# Changing a nanobody against an ACT domain protein

The target is an ACT domain-containing protein from Planctomycetota, possibly a single domain of a longer chain. The site is mostly β-strand, with a hydrophobic patch and several charged and polar side chains.

Target sequence: MRIVKQLAVFLENQPGALLRVTEDLAKNSINILALAVSDTVDHAVVRLVVDEPKKATHLLGEAGVLVVENDLVEVNVANDPGQLTRICKTLETIGSNIEYAYGSAPKDGNSLIYLRIKDAESVLEKLKNEDF

Starting nanobody: QVQLQESGGGLVQPGGSLRLSCAASGDNFDDYYVGWYRQAPGHQRELVAVKNPGPSTAYTESVKGRFTISRDNARKMVYLQMNSLKPEDTAVYYCNALLDGGASPSGRAEDYWGQGTQVTVSS

Here is the predicted structure of the unmutated complex.
């Protein structure tokens, strides 16, 4: 369990904007581990988890793409019933709220889940004390 | 619902400074991305600066080093400090607040705009 960076990428809501971002990342051998999109009438916000967040931020900034960061809690979860329930119960016990979550594809019977939580560092410290 | 009201625009000479303020009302302001957009006549609205709920900021290239976005969550305020102003900075400036769909009670992104404040940079 660790803190990782989410890149919040602000794009104009125009055809091809997301394609250009993904092409630039691919050209530089940066893997997208997870993504989620929120859009409005005027623009889109793309949430990315990548394997090299500092390199990606620099690359996108050079291309004129505005990127801000957020902290996420990355959790490795076995793909069996009740594992996510146990995490949610522990968070409820310590009084933490998950704002949102998204995941990656399973690998070797495990999944990486990315949790957006206020005060992620404090929550992570409490979760280490609660046997995670 | 969030309501936004900008202030601090005006006429300034090239090289001058202005500070724009945006007063927000409504719930969950702390969770919003906040930003400043600008629109010059005949142009599309462009994102100038954006700030997450924490320390992360980003700026369009033409304003880097001259403009600073900040926020005061206790007072529900967003600011844009504009230094070394140039004639090309002339535009209507709009405050924006965006609640990410994941943080929204409806599951939808919520996007709110102020009415704008005019900034004019001319000799």
């Amino acid at each position: 369990m660790r803190i990782v960076k989410q890149l919040a990428v602000f794009l104009e809501n125009q055809p091809g904007a997301l394609l250009r971002v993904t092409e630039d990342l691919a050209k530089n051998s940066i893997n997208i581990l997870a993504l989620a999109v929120s859009d409005t009438v005027d623009h889109a916000v793309v949430r990315l988890v990548v394997d090299e967040p500092k390199k990606a931020t620099h690359l996108l900034g050079e291309a004129g793409v505005l990127v801000v960061e957020n902290d996420l809690v990355e959790v490795n979860v076995a793909n069996d019933p009740g594992q996510l329930t146990r995490i949610c119960k522990t968070l409820e016990t310590i009084g933490s709220n998950i704002e949102y979550a998204y995941g990656s594809a399973p690998k070797d019977g495990n999944s990486l889940i990315y949790l957006r939580i206020k005060d992620a560092e404090s929550v992570l410290e409490k979760l280490k004390n609660e046997d995670f | 619902q969030v309501q936004l009201q900008e202030s601090g625009g005006g006429l300034v000479q090239p090289g001058g400074s202005l500070r724009l303020s945006c007063a927000a009302s409504g719930d969950n302001f702390d969770d919003y991305y906040v930003g400043w957009y600008r629109q010059a006549p005949g142009h599309q609205r462009e994102l100038v600066a954006v700030k997450n709920p924490g320390p992360s900021t980003a700026y369009t290239e033409s304003v880097k080093g001259r403009f600073t976005i900040s926020r005061d969550n206790a007072r529900k305020m967003v600011y844009l400090q504009m230094n070394s102003l140039k004639p090309e900075d002339t535009a209507v400036y709009y405050c924006n607040a965006l609640l990410d769909g994941g943080a929204s009670p409806s599951g939808r992104a919520e996007d709110y705009w102020g009415q704008g404040t005019q900034v004019t940079v001319s000799s």

All structures and effects here come from comparing computed models of the interface, and none is measured. Numbering is sequential along each chain and follows no antibody scheme. Each round alters the incumbent, the best design so far.

## The CDRs along the target's strands

Binder Tyr33, in CDR1, rests against target Ala8, Phe10 and Val68 and hydrogen-bonds to Asn70. Is Y33L likely to strengthen binding?

Prediction: No, it probably weakens it greatly. The variant has no reliable pose. Leucine lacks both the ring and the hydroxyl, so hydrophobicity alone seems insufficient here.

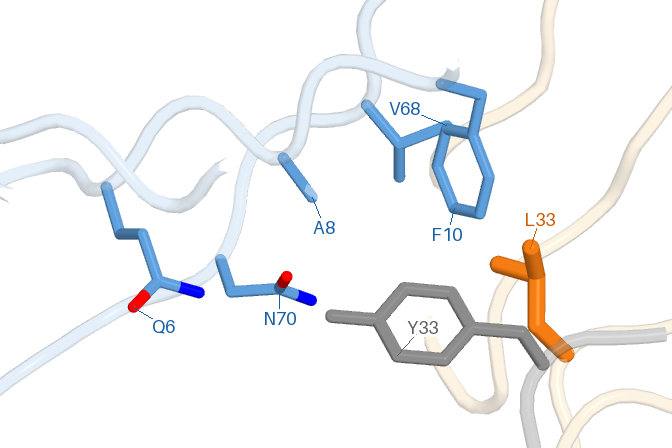
Y33L near target Ala8, Phe10, Val68 and Asn70, with the old side chain gray, the new one orange and target residues blue. Dashes in these pictures mark polar contacts in a single prediction; the text goes by what most predictions agree on, which may be fewer bonds.

Binder Ser56, in CDR2, contacts target Val68 and Glu69, hydrogen-bonding to the latter's backbone. Gly101, in CDR3, grazes target Ser38 and Arg47. What do S56L and G101D do to binding?

Prediction: They weaken it sharply, leaving the nanobody's placement uncertain. Losing the serine hydroxyl or constraining CDR3 could each be responsible.

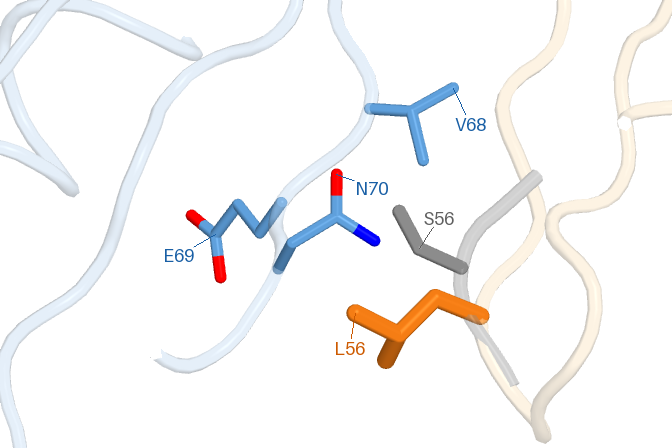
S56L beside target Val68, Glu69 and Asn70.

Binder Gly102, in CDR3, brushes target Arg47, Glu99 and Tyr100. Is G102R a gain, a loss or a wash?

Prediction: A large loss. No trustworthy complex emerges, though repulsion from target Arg47 is a plausible cause.

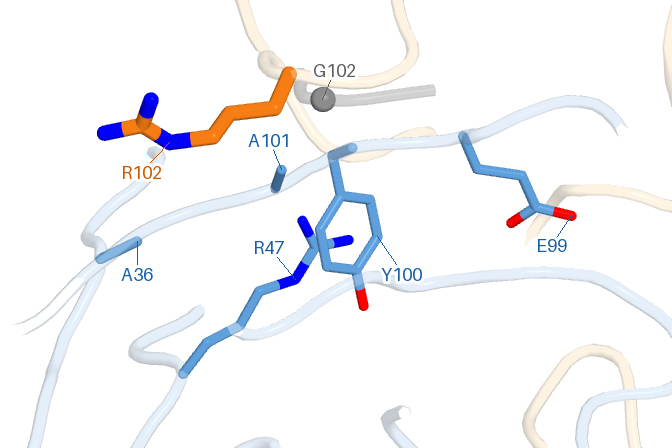
G102R among target Ala36, Arg47, Glu99, Tyr100 and Ala101.

Binder Asn96, at the base of CDR3, lies just within reach of target His43, as Gly102 does of target Arg47, Glu99 and Tyr100. Does N96T with G102F favour or disfavour binding?

Prediction: It strongly disfavours binding. With no dependable pose, contacts cannot say whether the branched threonine or the bulky phenylalanine is responsible.

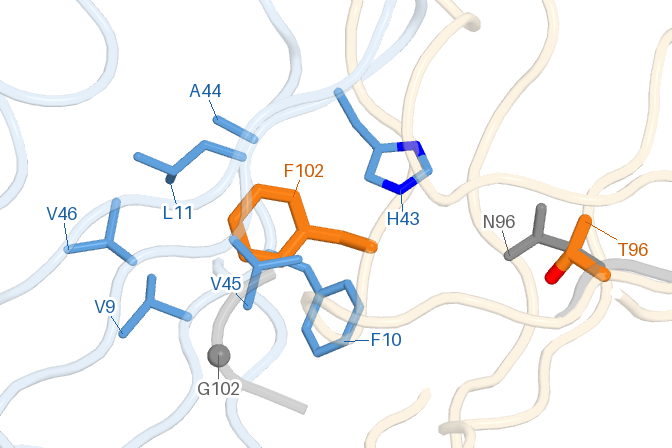
N96T and G102F, overlaid on the incumbent's pose, with target residues including Phe10, His43 and Val45.

Binder Asp30, in CDR1, skims target Lys118, while binder Ser56 bonds to the backbone of target Glu69. Would you expect D30P with S56G to loosen the hold?

Prediction: Yes, severely, and the binding mode becomes unclear. Glycine removes the hydroxyl and proline may distort CDR1, but their effects cannot be separated. The starting design remains the incumbent.

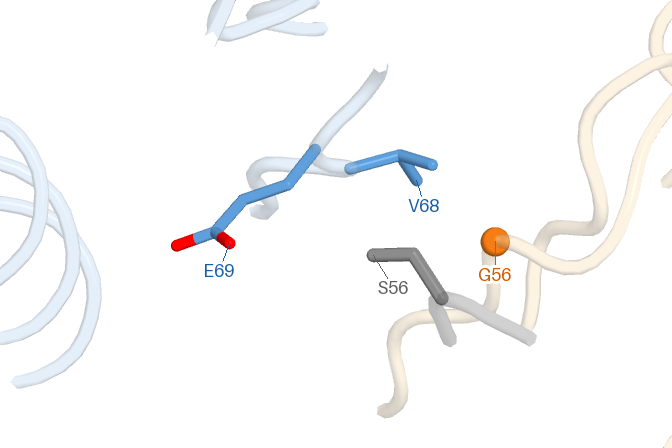
S56G next to target Val68 and Glu69.

## CDR3 and the surface around target Arg47

Binder Ala103 makes only glancing contact with target Glu99 and Tyr100. Is A103P likely to strengthen binding?

Prediction: Yes, by a wide margin, and this variant becomes the incumbent. Pro103 itself has no persistent target contact. Elsewhere, binder Asp100 gains a hydrogen bond to target Tyr100, and binder Tyr33 and Ala58 settle against target Asn70 and Val67, respectively. Hydrogen bonds from binder Asn52 to target Asn70 and from binder Asp111 to target Thr40 disappear, as does packing between binder Leu98 and target Val45. Proline restricts the backbone, so it may hold CDR3 in a shape that seats the whole nanobody better.

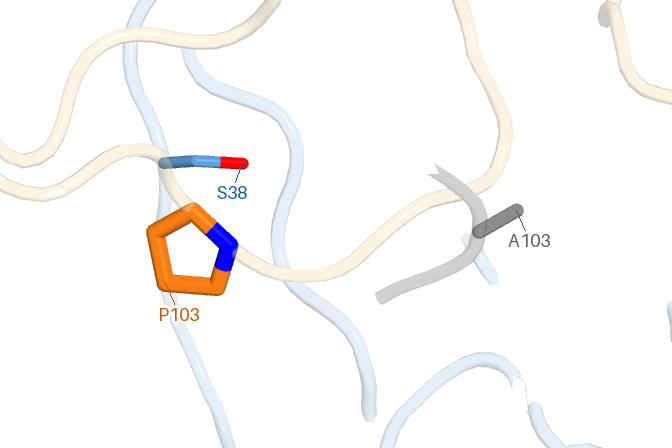
A103P near target Ser38, with the earlier binder overlaid on the variant's pose.

Binder Asp100 forms salt bridges with target Arg47 and Arg116, and both touches and hydrogen-bonds to target Tyr100. Binder Gly102 grazes target Glu99 and Tyr100. What do D100T and G102F do to binding?

Prediction: They weaken it greatly. Thr100 makes only a backbone hydrogen bond to target Arg47, and Phe102 leans on target Ala36. Binder Tyr33, Tyr37 and Leu98 lose their packing against target Asn70, His43 and Phe10, respectively. Removing the charge that pairs with the arginines is a likely cause, though phenylalanine may contribute.

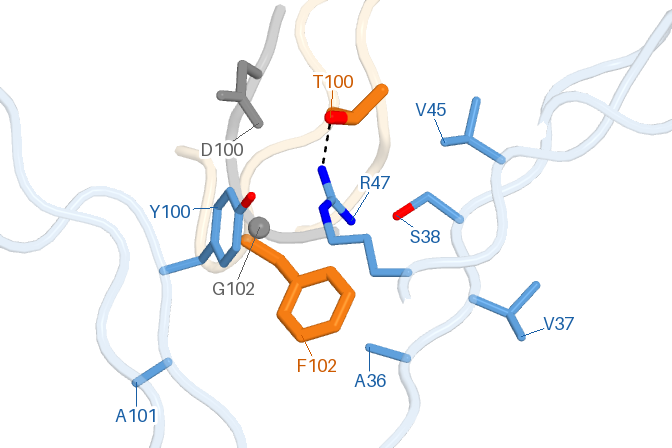
D100T and G102F with target residues including Ala36, Ser38, Arg47 and Tyr100.

Binder Pro105 has no lasting target contact, and binder Ala109 shares a backbone-to-backbone hydrogen bond with target Asp39. Is P105E with A109L a gain, a loss or a wash?

Prediction: A gain, and both changes join A103P in the incumbent. Leu109 keeps the backbone bond and nestles against target Ser38, Val45 and Arg47, while Glu105 finds no steady partner. Binder Leu98 and Arg108 gain contact with target Thr40 and Asp39, respectively, while binder Val50 leaves target Leu66 and binder Asp111 leaves target Thr40. Leucine plausibly fills space that alanine leaves open, but neither change is tested alone.

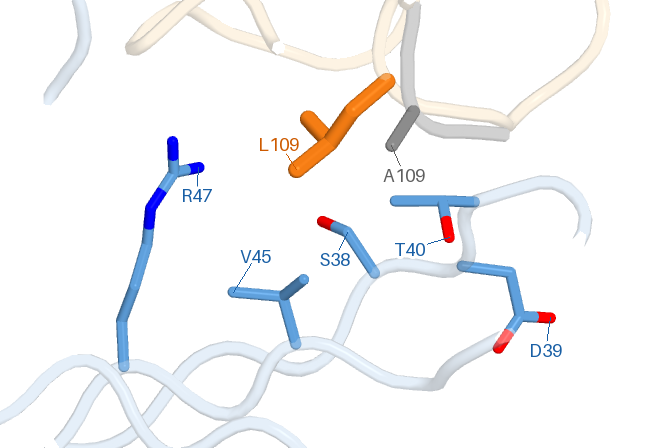
A109L with target Ser38, Asp39, Thr40, Val45 and Arg47.

Binder Gly102 still sits at the fringe of target Glu99 and Tyr100. Does G102E favour or disfavour binding?

Prediction: It does neither, so the incumbent stays. Glu102 lies against target Tyr100, showing that a side chain can fit here in this design. Nearby target Glu99 may offset any benefit through its like charge.

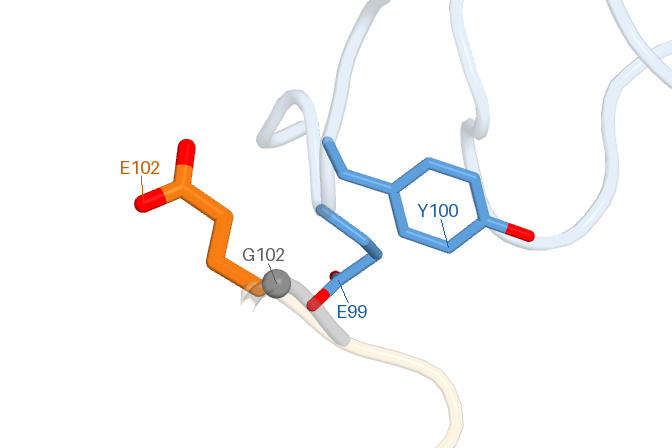
G102E beside target Glu99 and Tyr100.

## The edges of the interface

Binder Thr57, in CDR2, lightly contacts target Val67 and Val68. Would you expect T57P to loosen the hold?

Prediction: Yes, it loosens. Pro57 makes the same faint contacts, so these do not explain the loss. Proline may disturb the backbone between binder Ser56 and Ala58, which both engage the target.

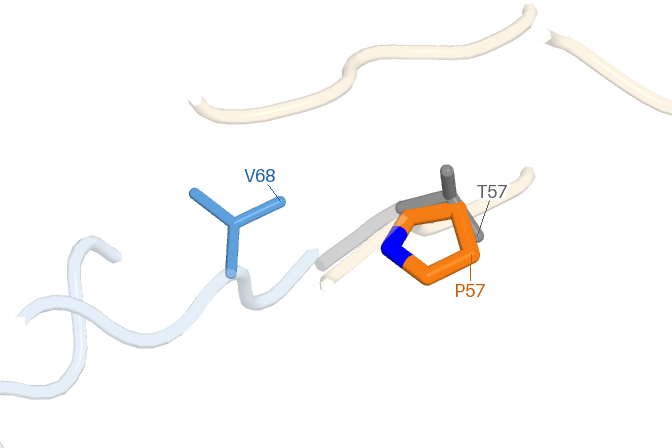
T57P near target Val68.

In CDR3, Leu99 scarcely reaches target Arg47, and Gly102 skims target Glu99 and Tyr100. Is L99Y with G102E likely to strengthen binding?

Prediction: No, it is probably neutral, and neither change is kept. Tyr99 stays marginal to target Arg47, and Glu102 again meets target Tyr100. The new ring apparently finds little extra surface to cover.

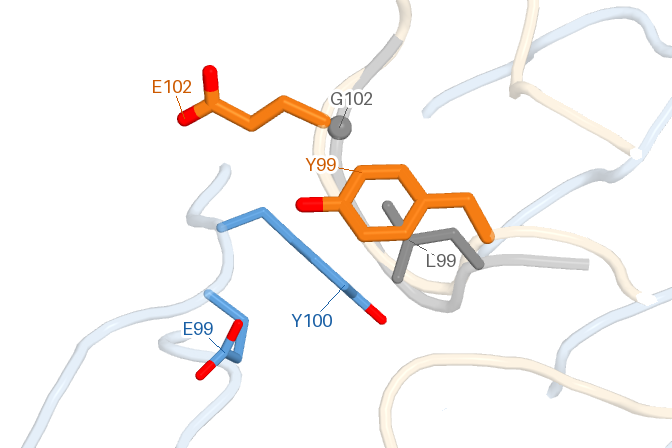
L99Y and G102E with target Glu99 and Tyr100.

Binder Asp31, in CDR1, sits close to the like charge of target Glu99. What does D31N do to binding?

Prediction: Nothing notable, so Asp31 stays. Asn31 replaces the apparent repulsion with a hydrogen bond to target Glu99. Water may screen this spot enough that the exchange matters little.

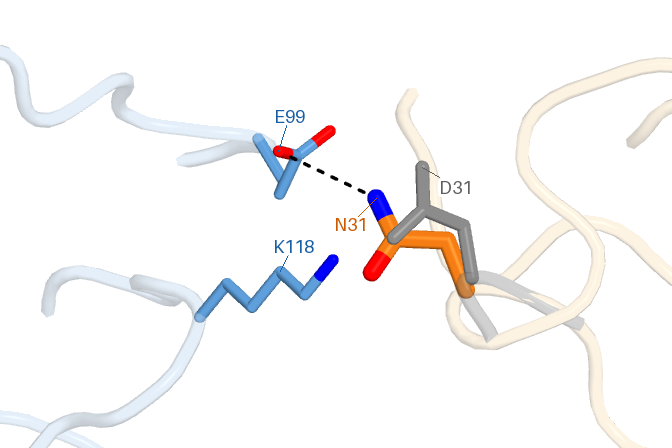
D31N near target Glu99 and Lys118.

With binder Asp31 near target Glu99, and binder Thr57 brushing target Val67 and Val68, is D31N plus T57P a gain, a loss or a wash?

Prediction: A loss. Asn31 again bonds to target Glu99, and Pro57 remains peripheral. The rounds testing each change alone point to the proline as the cause.

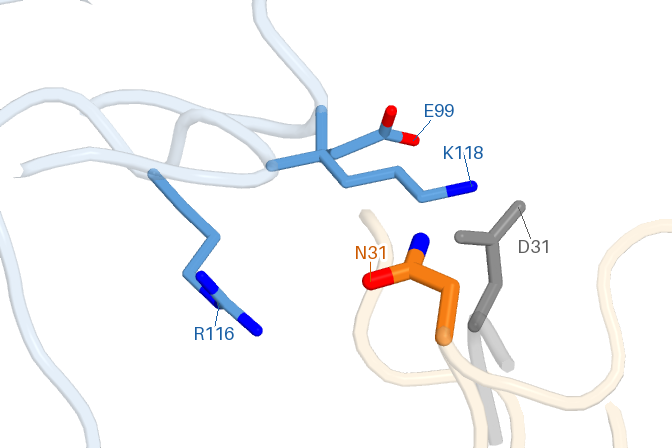
D31N with target Glu99, Arg116 and Lys118.

## Around the target strand bearing Val68

Binder Tyr33 covers target Ala8, Val68 and Asn70, hydrogen-bonding to Asn70. Binder Leu109 fits against target Ser38, Val45 and Arg47, with a backbone bond to Asp39. Does Y33R with L109M favour or disfavour binding?

Prediction: It heavily disfavours binding, and no convincing pose results. Losing the tyrosine is a likely cause, given Y33L, but methionine's share is unknown.

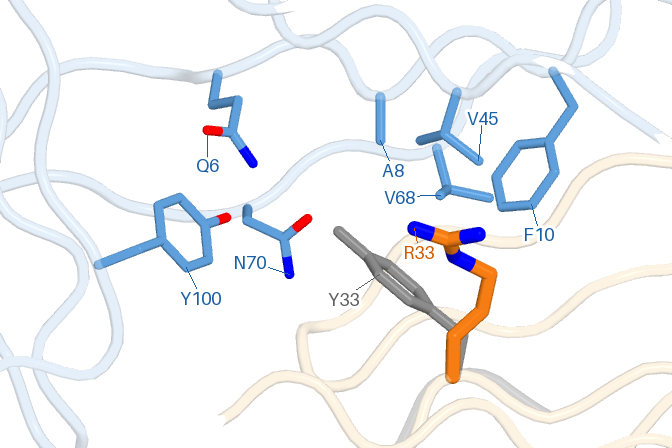
Y33R, overlaid on the incumbent's pose, with target residues including Ala8, Phe10, Val68 and Asn70.

In CDR2, Asn52 hydrogen-bonds to the backbone of target Glu69, and Ala58 rests on target Leu66 and Val67. Would you expect N52Q with A58M to loosen the hold?

Prediction: Yes, drastically. The nanobody cannot be placed with confidence. Both side chains grow longer, and either might crowd this close approach to the strand.

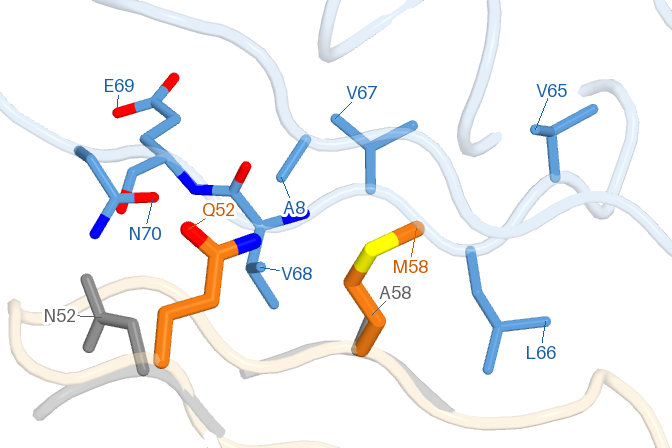
N52Q and A58M, overlaid on the incumbent's pose, with target Ala8 and Val65 through Asn70.

Binder Tyr59, in CDR2, only grazes target Leu66. Is Y59Q likely to strengthen binding?

Prediction: No, it is probably neutral, and the incumbent stands. Gln59 is just as marginal to target Leu66, suggesting that the ring adds little to the interface.

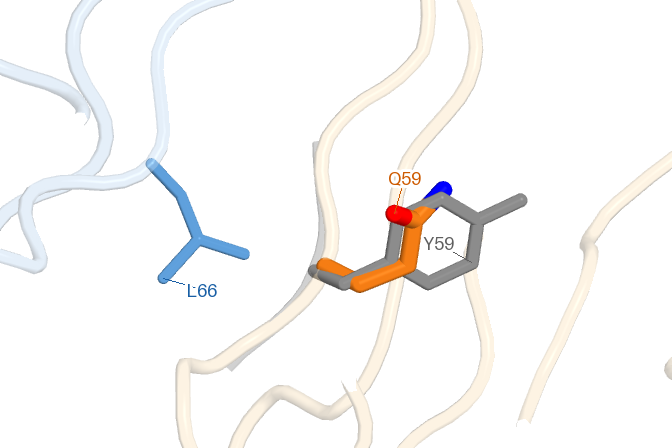
Y59Q beside target Leu66.

## The interface as a whole

The best design carries A103P, P105E and A109L. Its interface is confidently modelled, and it is predicted to bind far better than the starting nanobody.

Final sequence: QVQLQESGGGLVQPGGSLRLSCAASGDNFDDYYVGWYRQAPGHQRELVAVKNPGPSTAYTESVKGRFTISRDNARKMVYLQMNSLKPEDTAVYYCNALLDGGPSESGRLEDYWGQGTQVTVSS

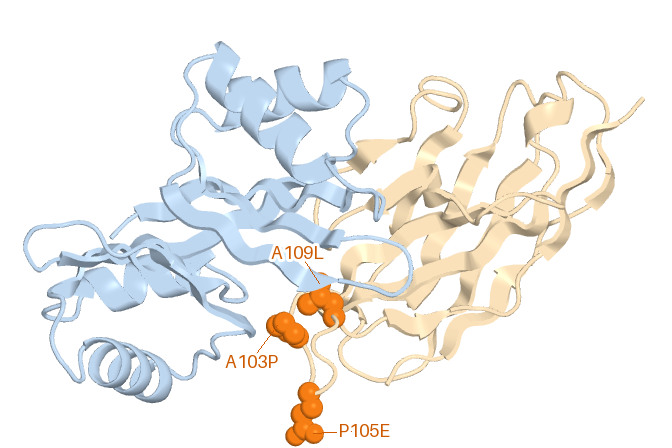
The final complex, with the target pale blue, the binder pale orange and the side chains changed by A103P, P105E and A109L as orange spheres.

The predictions favour a binder that covers target Phe10 and Leu66 with hydrophobic side chains, here binder Leu47, Val50, Ala58 and Leu98. Along target Val68 to Asn70, they favour the ring and hydroxyl of binder Tyr33, with short hydrogen-bonding residues at binder positions 52 and 56. In CDR3, they favour aspartate at 100 facing the target's arginines, proline at 103, and leucine at 109, whose benefit is seen only together with Glu105.

They argue against leucine at binder position 33, proline at 57 and arginine at 102. Paired changes that remove Tyr33, Ser56 or Asp100, lengthen Asn52 and Ala58, or put phenylalanine at 102 also fare poorly, though individual blame is uncertain. Extra contacts at the rim, such as those from binder Asn31 or Glu102, bring no predicted gain.